Scientist: A leucine on a loop of the target, the head decoration protein from Weeksellaceae, lies against both helices of our 73-residue minibinder.

The target sequence is: MYIERKQEETPATSILHKVADIPNGVTIKTTGLANGTVIAEATPLYPDANGLYAVLGTAKVVEVAAANAVNYSVAKGHTLLVGQKLYKDASTNVDISAINTTDPTKDVVTVSATLGAKAIGGLLSQGNVAQSVAITGESHTVQAGRNVFASGWVIAVVNKNMSPEPANKPALVQYV

The starting binder is: SKELERRENFYLNAAKNLEKQVNTSPHVNEPPYKRNFRFMLRELKKQVYKLPKSSKKFKEADRIIKRIERKLQ

What surrounds that leucine?

Colleague: It is Leu172, and the target's Ala171, Val133, Val154 and Ile155 offer more nonpolar surface, with polar Gln131 and Gln174 also in reach. Every structure and binding outcome here comes from computer modelling, with nothing measured.

Scientist: Would N17W, in the first helix, be a step backward?

Colleague: Yes, predicted binding worsens sharply. The binder's Asn17 only grazes the target's Lys169, Ala171 and Gln174. With tryptophan, the model finds no reliable arrangement of the complex, perhaps because the large ring lacks room. The starting design remains the parent, our best so far.

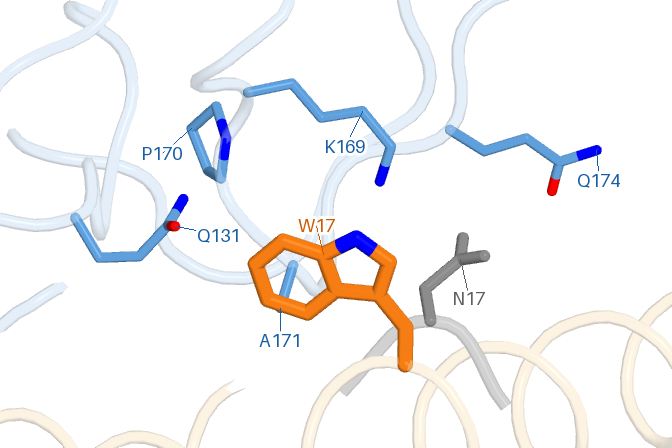
N17W near the target's Lys169, Ala171 and Gln174, with the old side chain gray, the new one orange and target residues blue. These views use one predicted model apiece and draw its polar contacts as dashes; the text counts only contacts that most of the models share.

Scientist: Is M40F, in the second helix, stronger, weaker or unchanged?

Colleague: Much weaker, by prediction. Met40 rests on the target's Val133 and Leu172. Phenylalanine keeps Val133 and reaches Ile22 and Val154, but leaves Leu172. The binder shifts, and its Leu18, Asn36 and Phe37 each lose a contact. A rigid ring probably cannot settle where flexible methionine does.

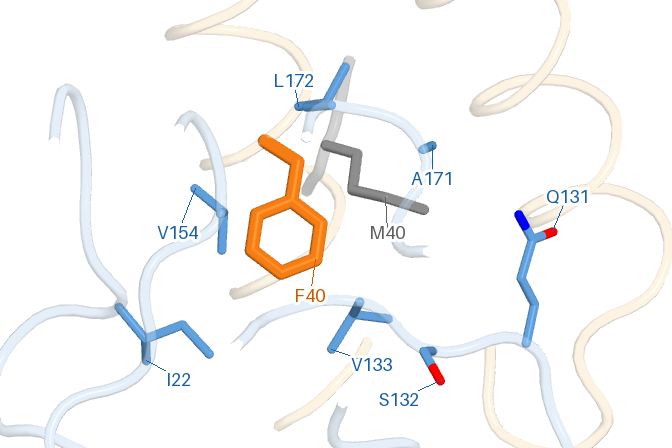
M40F with the target's Ile22, Val133, Val154 and Leu172.

Scientist: Can the L18W variant out-bind the parent?

Colleague: No, it is predicted to fall far short. Leu18, in the first helix, nestles against the target's Ala171 and Leu172. Tryptophan leaves the binder's placement uncertain, so I can only infer that it is too bulky.

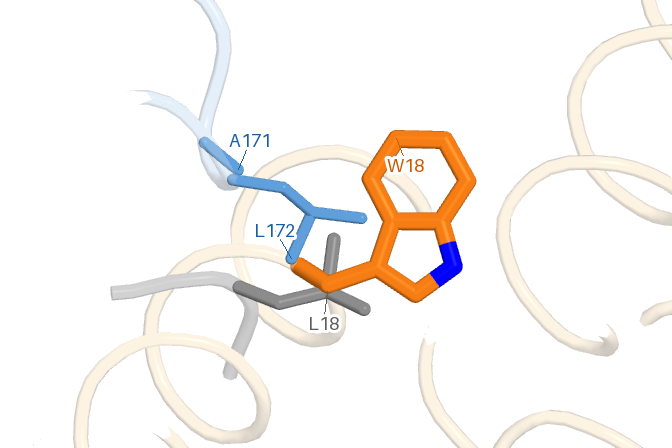
L18W beside the target's Ala171 and Leu172.

Scientist: Is complex formation favoured or disfavoured by L18N?

Colleague: Strongly disfavoured in the model, again without a trustworthy docking. Asparagine is close to leucine in size but offers a polar amide to that greasy patch. Together, the substitutions suggest that position 18 needs both moderate size and nonpolar character.

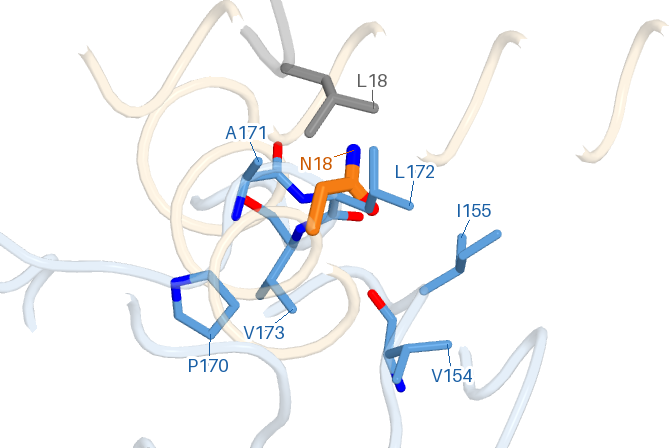
L18N laid onto the parent's pose, near the target's Ala171 and Leu172.

Scientist: What would you expect from F10Y?

Colleague: Expect weaker binding, likely. Phe10, in the first helix, lies on the target's Ile155, Val157 and Gln174. Tyrosine hydrogen-bonds to the backbone of Ala156 and Leu172, but gives up Ile155 and a backbone bond to Gln174. The binder's Gln21 also loses its bond to the target's Gln131. The new bonds, and some added packing elsewhere, apparently fail to repay those losses.

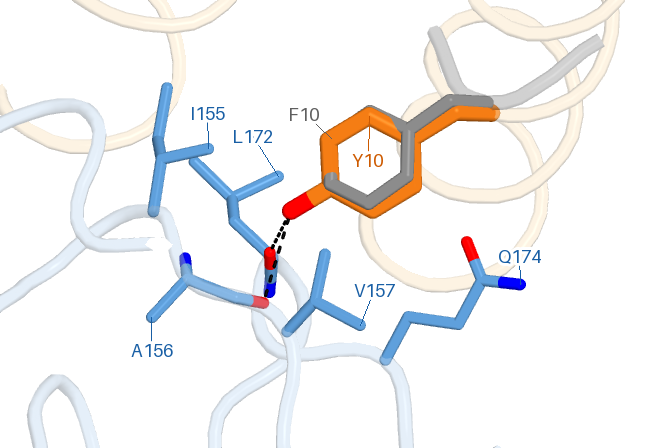
F10Y among the target's Ile155, Ala156, Val157, Leu172 and Gln174.

Scientist: Would A14L set the binder back?

Colleague: No, it is a large predicted step forward. Ala14, in the first helix, hardly reaches the target's Ala171, Leu172 and Gln174, whereas leucine packs against Leu172. Filling that space with hydrocarbon seems to outweigh the loss of hydrogen bonds from the binder's Phe10 and Asn13 to Gln174. This variant becomes the parent.

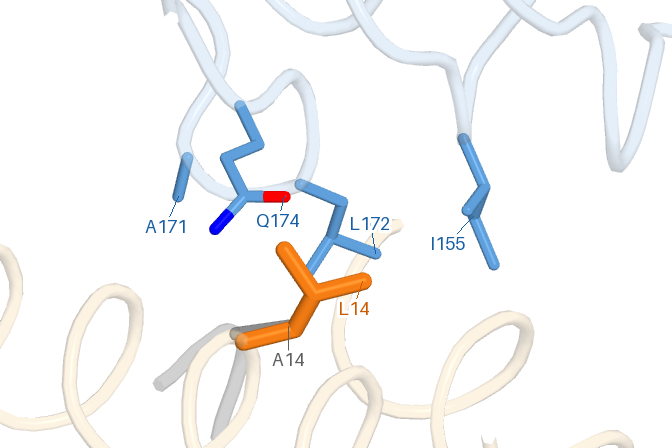
A14L with the target's Ala171, Leu172 and Gln174.

Scientist: Where does L14W belong: stronger, weaker or no change?

Colleague: Weaker, as modelled. Tryptophan keeps the target's Leu172, bonds to its backbone, and spreads onto Ile155, Val157 and Gln174. But the binder's Phe10 loses Ile155, and its Tyr33 and Asn36 lose the target's Val129 and Pro47. The ring may win its contacts at the expense of the overall fit.

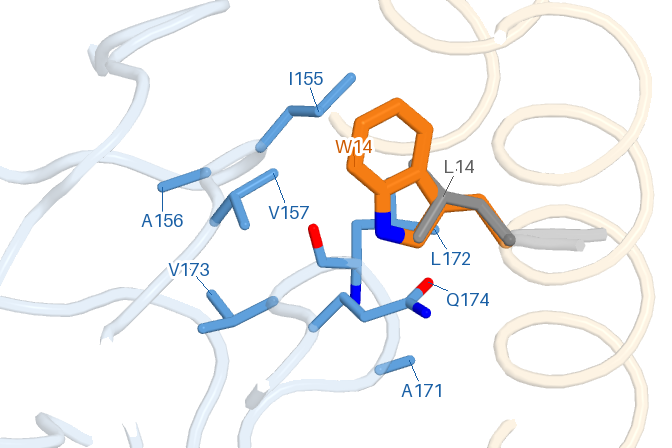
L14W against the target's Ile155, Val157, Leu172 and Gln174.

Scientist: Can F39W beat the parent?

Colleague: No, its computed binding falls well short. Phe39, in the second helix, covers the target's Ile22, Val133 and Val154, and tryptophan retains only Ile22. The binder's Asn36 and Met40 also lose contacts, including those with the target's Gln131. The larger ring probably sits poorly on this nonpolar cluster.

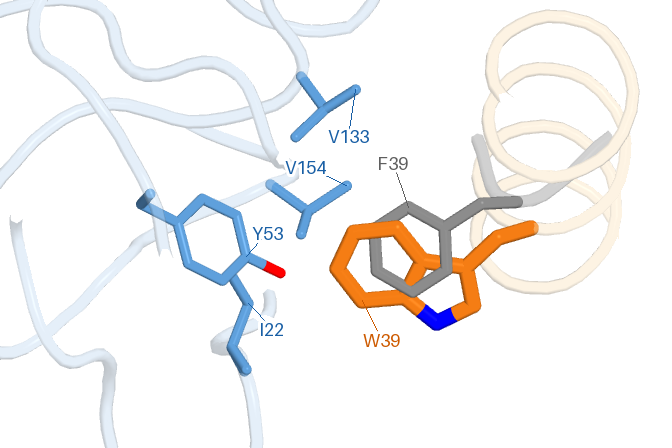
F39W with the target's Ile22, Val133 and Val154.

Scientist: Does P26L favour or disfavour the complex?

Colleague: The prediction disfavours it. Pro26, in the loop between the binder's helices, touches the target's Ala90, while leucine finds no lasting partner. Proline restricts the backbone, so it may also help hold the loop in shape.

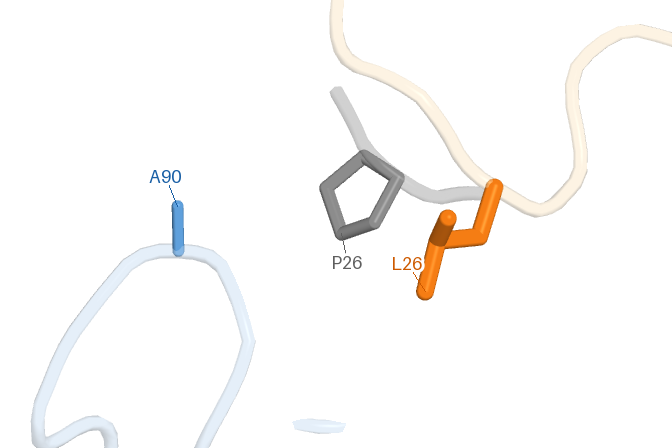
P26L near the target's Ala90.

Scientist: What should we expect with F39Y?

Colleague: Probably weaker binding, though the predicted drop is smaller than with tryptophan. Tyrosine keeps the target's Ile22 and Val154 but loses Val133. Both replacements miss that valine, suggesting that the plain phenyl ring fits this cluster best.

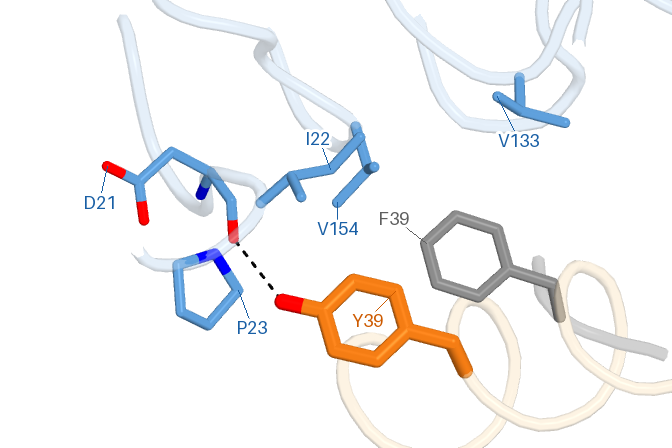
F39Y with the target's Ile22, Val133 and Val154.

Scientist: Is L44N a step backward?

Colleague: Yes, modelled binding worsens. Leu44, in the second helix, meets the target's Leu172, and so does asparagine, so the contacts alone don't explain it. An amide is presumably a poorer partner for leucine, and asparagine is also less suited to a helix.

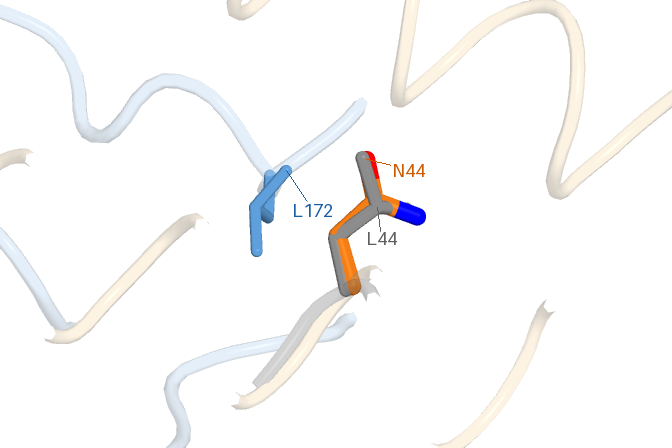
L44N beside the target's Leu172.

Scientist: How would you sort F37N: stronger, weaker or the same?

Colleague: Predicted weaker. Phe37, in the second helix, leans on the target's Gln131, which the shorter asparagine scarcely reaches. The binder's Gln21 gains packing on Gln131 but loses its bond to the target's Lys169 backbone, and Met40 loses contact with Gln131. The ring may help position its neighbours.

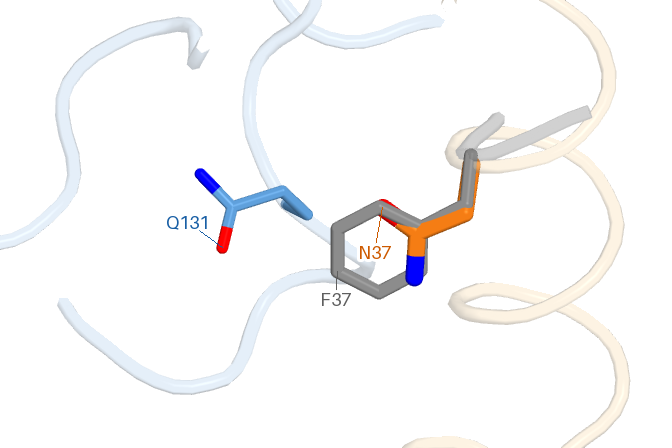
F37N near the target's Gln131.

Scientist: Can L14I out-bind the parent?

Colleague: No, the prediction is roughly a tie. Isoleucine has the same size and nonpolar character as leucine, and likewise contacts the target's Leu172. The parent keeps Leu14.

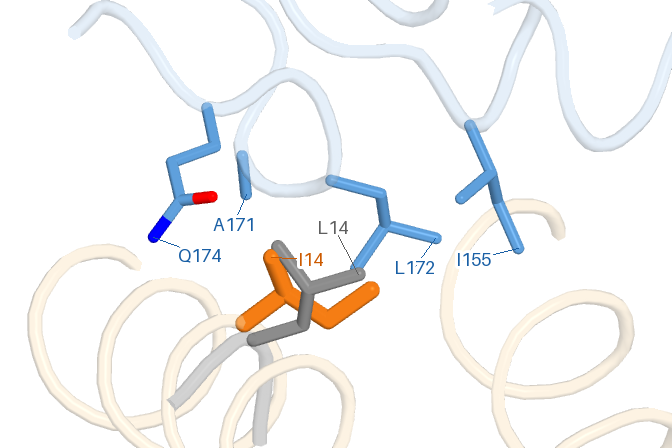
L14I beside the target's Leu172.

Scientist: Is the complex favoured or disfavoured by L14K?

Colleague: Heavily disfavoured, computationally. Where leucine meets the target's Leu172, lysine yields no dependable model of the complex. Burying a charge against nonpolar surface is costly, which is the likely reason.

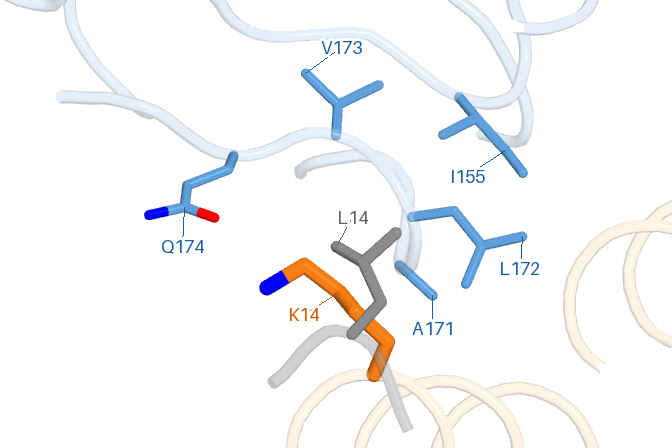
L14K near the target's Ile155 and Leu172.

Scientist: What would you expect if we applied F37Y?

Colleague: Expect stronger binding, probably. Tyrosine itself only brushes the target's Gln131, where phenylalanine packed. However, the binder's Gln21 now packs on Gln131, and its loop residue His27 meets the target's Val129 and bonds to the Asn128 backbone. Phe10 and Tyr33 give up their contacts with the target's Ile155 and Val129, respectively. The benefit seems indirect, and the contacts don't settle its cause. A14L+F37Y becomes the parent.

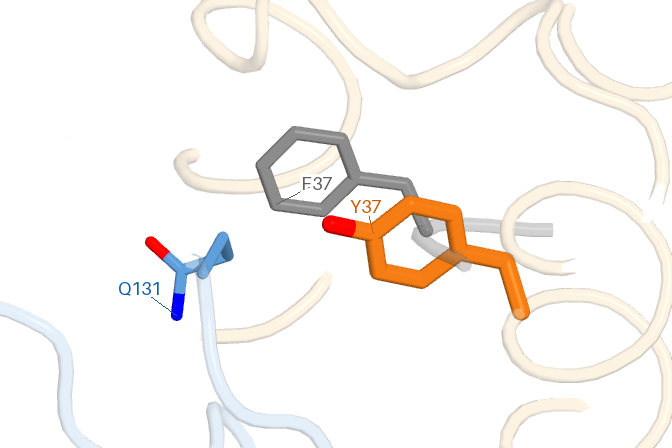
F37Y near the target's Gln131.

Scientist: With Tyr37 in place, would L14I be a step backward?

Colleague: Yes, here predicted binding worsens. Isoleucine still meets the target's Leu172, and Tyr37 gains a hydrogen bond to Gln131. But the binder's Gln21 and His27 lose the contacts that arrived with F37Y. A substitution that is neutral in one parent can be costly in another, here perhaps because isoleucine's different branching nudges the binder.

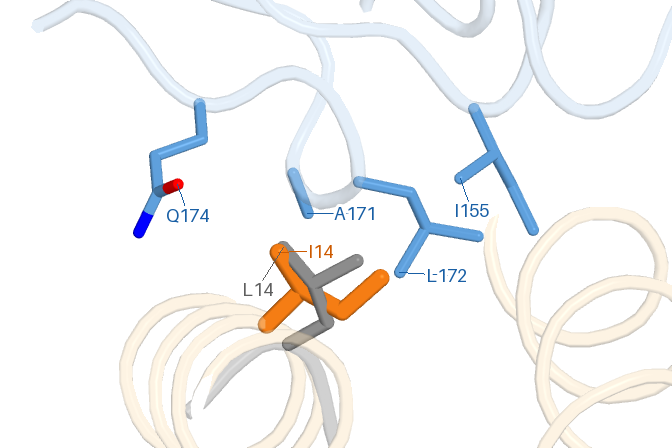
L14I in the Tyr37 parent, beside the target's Leu172.

Scientist: Which design is best overall?

Colleague: A14L+F37Y, with a confidently modelled interface and much stronger predicted binding than the starting design.

Its sequence is: SKELERRENFYLNLAKNLEKQVNTSPHVNEPPYKRNYRFMLRELKKQVYKLPKSSKKFKEADRIIKRIERKLQ

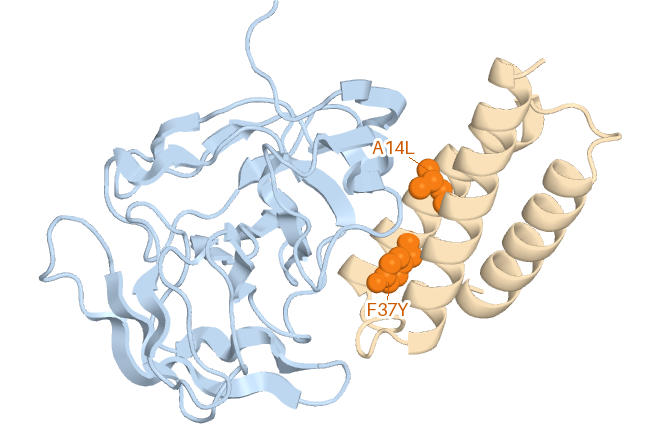
The whole final complex, with the target pale blue, the binder pale orange, and the side chains changed by A14L+F37Y as orange spheres.

Scientist: So what does this target want from a binder?

Colleague: The predictions favour medium-sized nonpolar side chains around the target's Leu172, supplied by the binder's Leu14, Leu18, Met40 and Leu44. They favour phenylalanine at binder position 10, against the target's Val157 and Gln174, and at 39, against Ile22 and Val154. Position 37 does best with tyrosine, and the loop prefers Pro26. In the final model, the binder's Gln21, His27, Tyr33 and Asn36 add hydrogen bonds around this core.

The predictions argue against tryptophan at binder positions 14, 17, 18 and 39, phenylalanine at 40, tyrosine at 10 and 39, lysine at 14, and asparagine at 18, 37 and 44. They favour filling space beside the target's Leu172 without crowding it or bringing in a charge.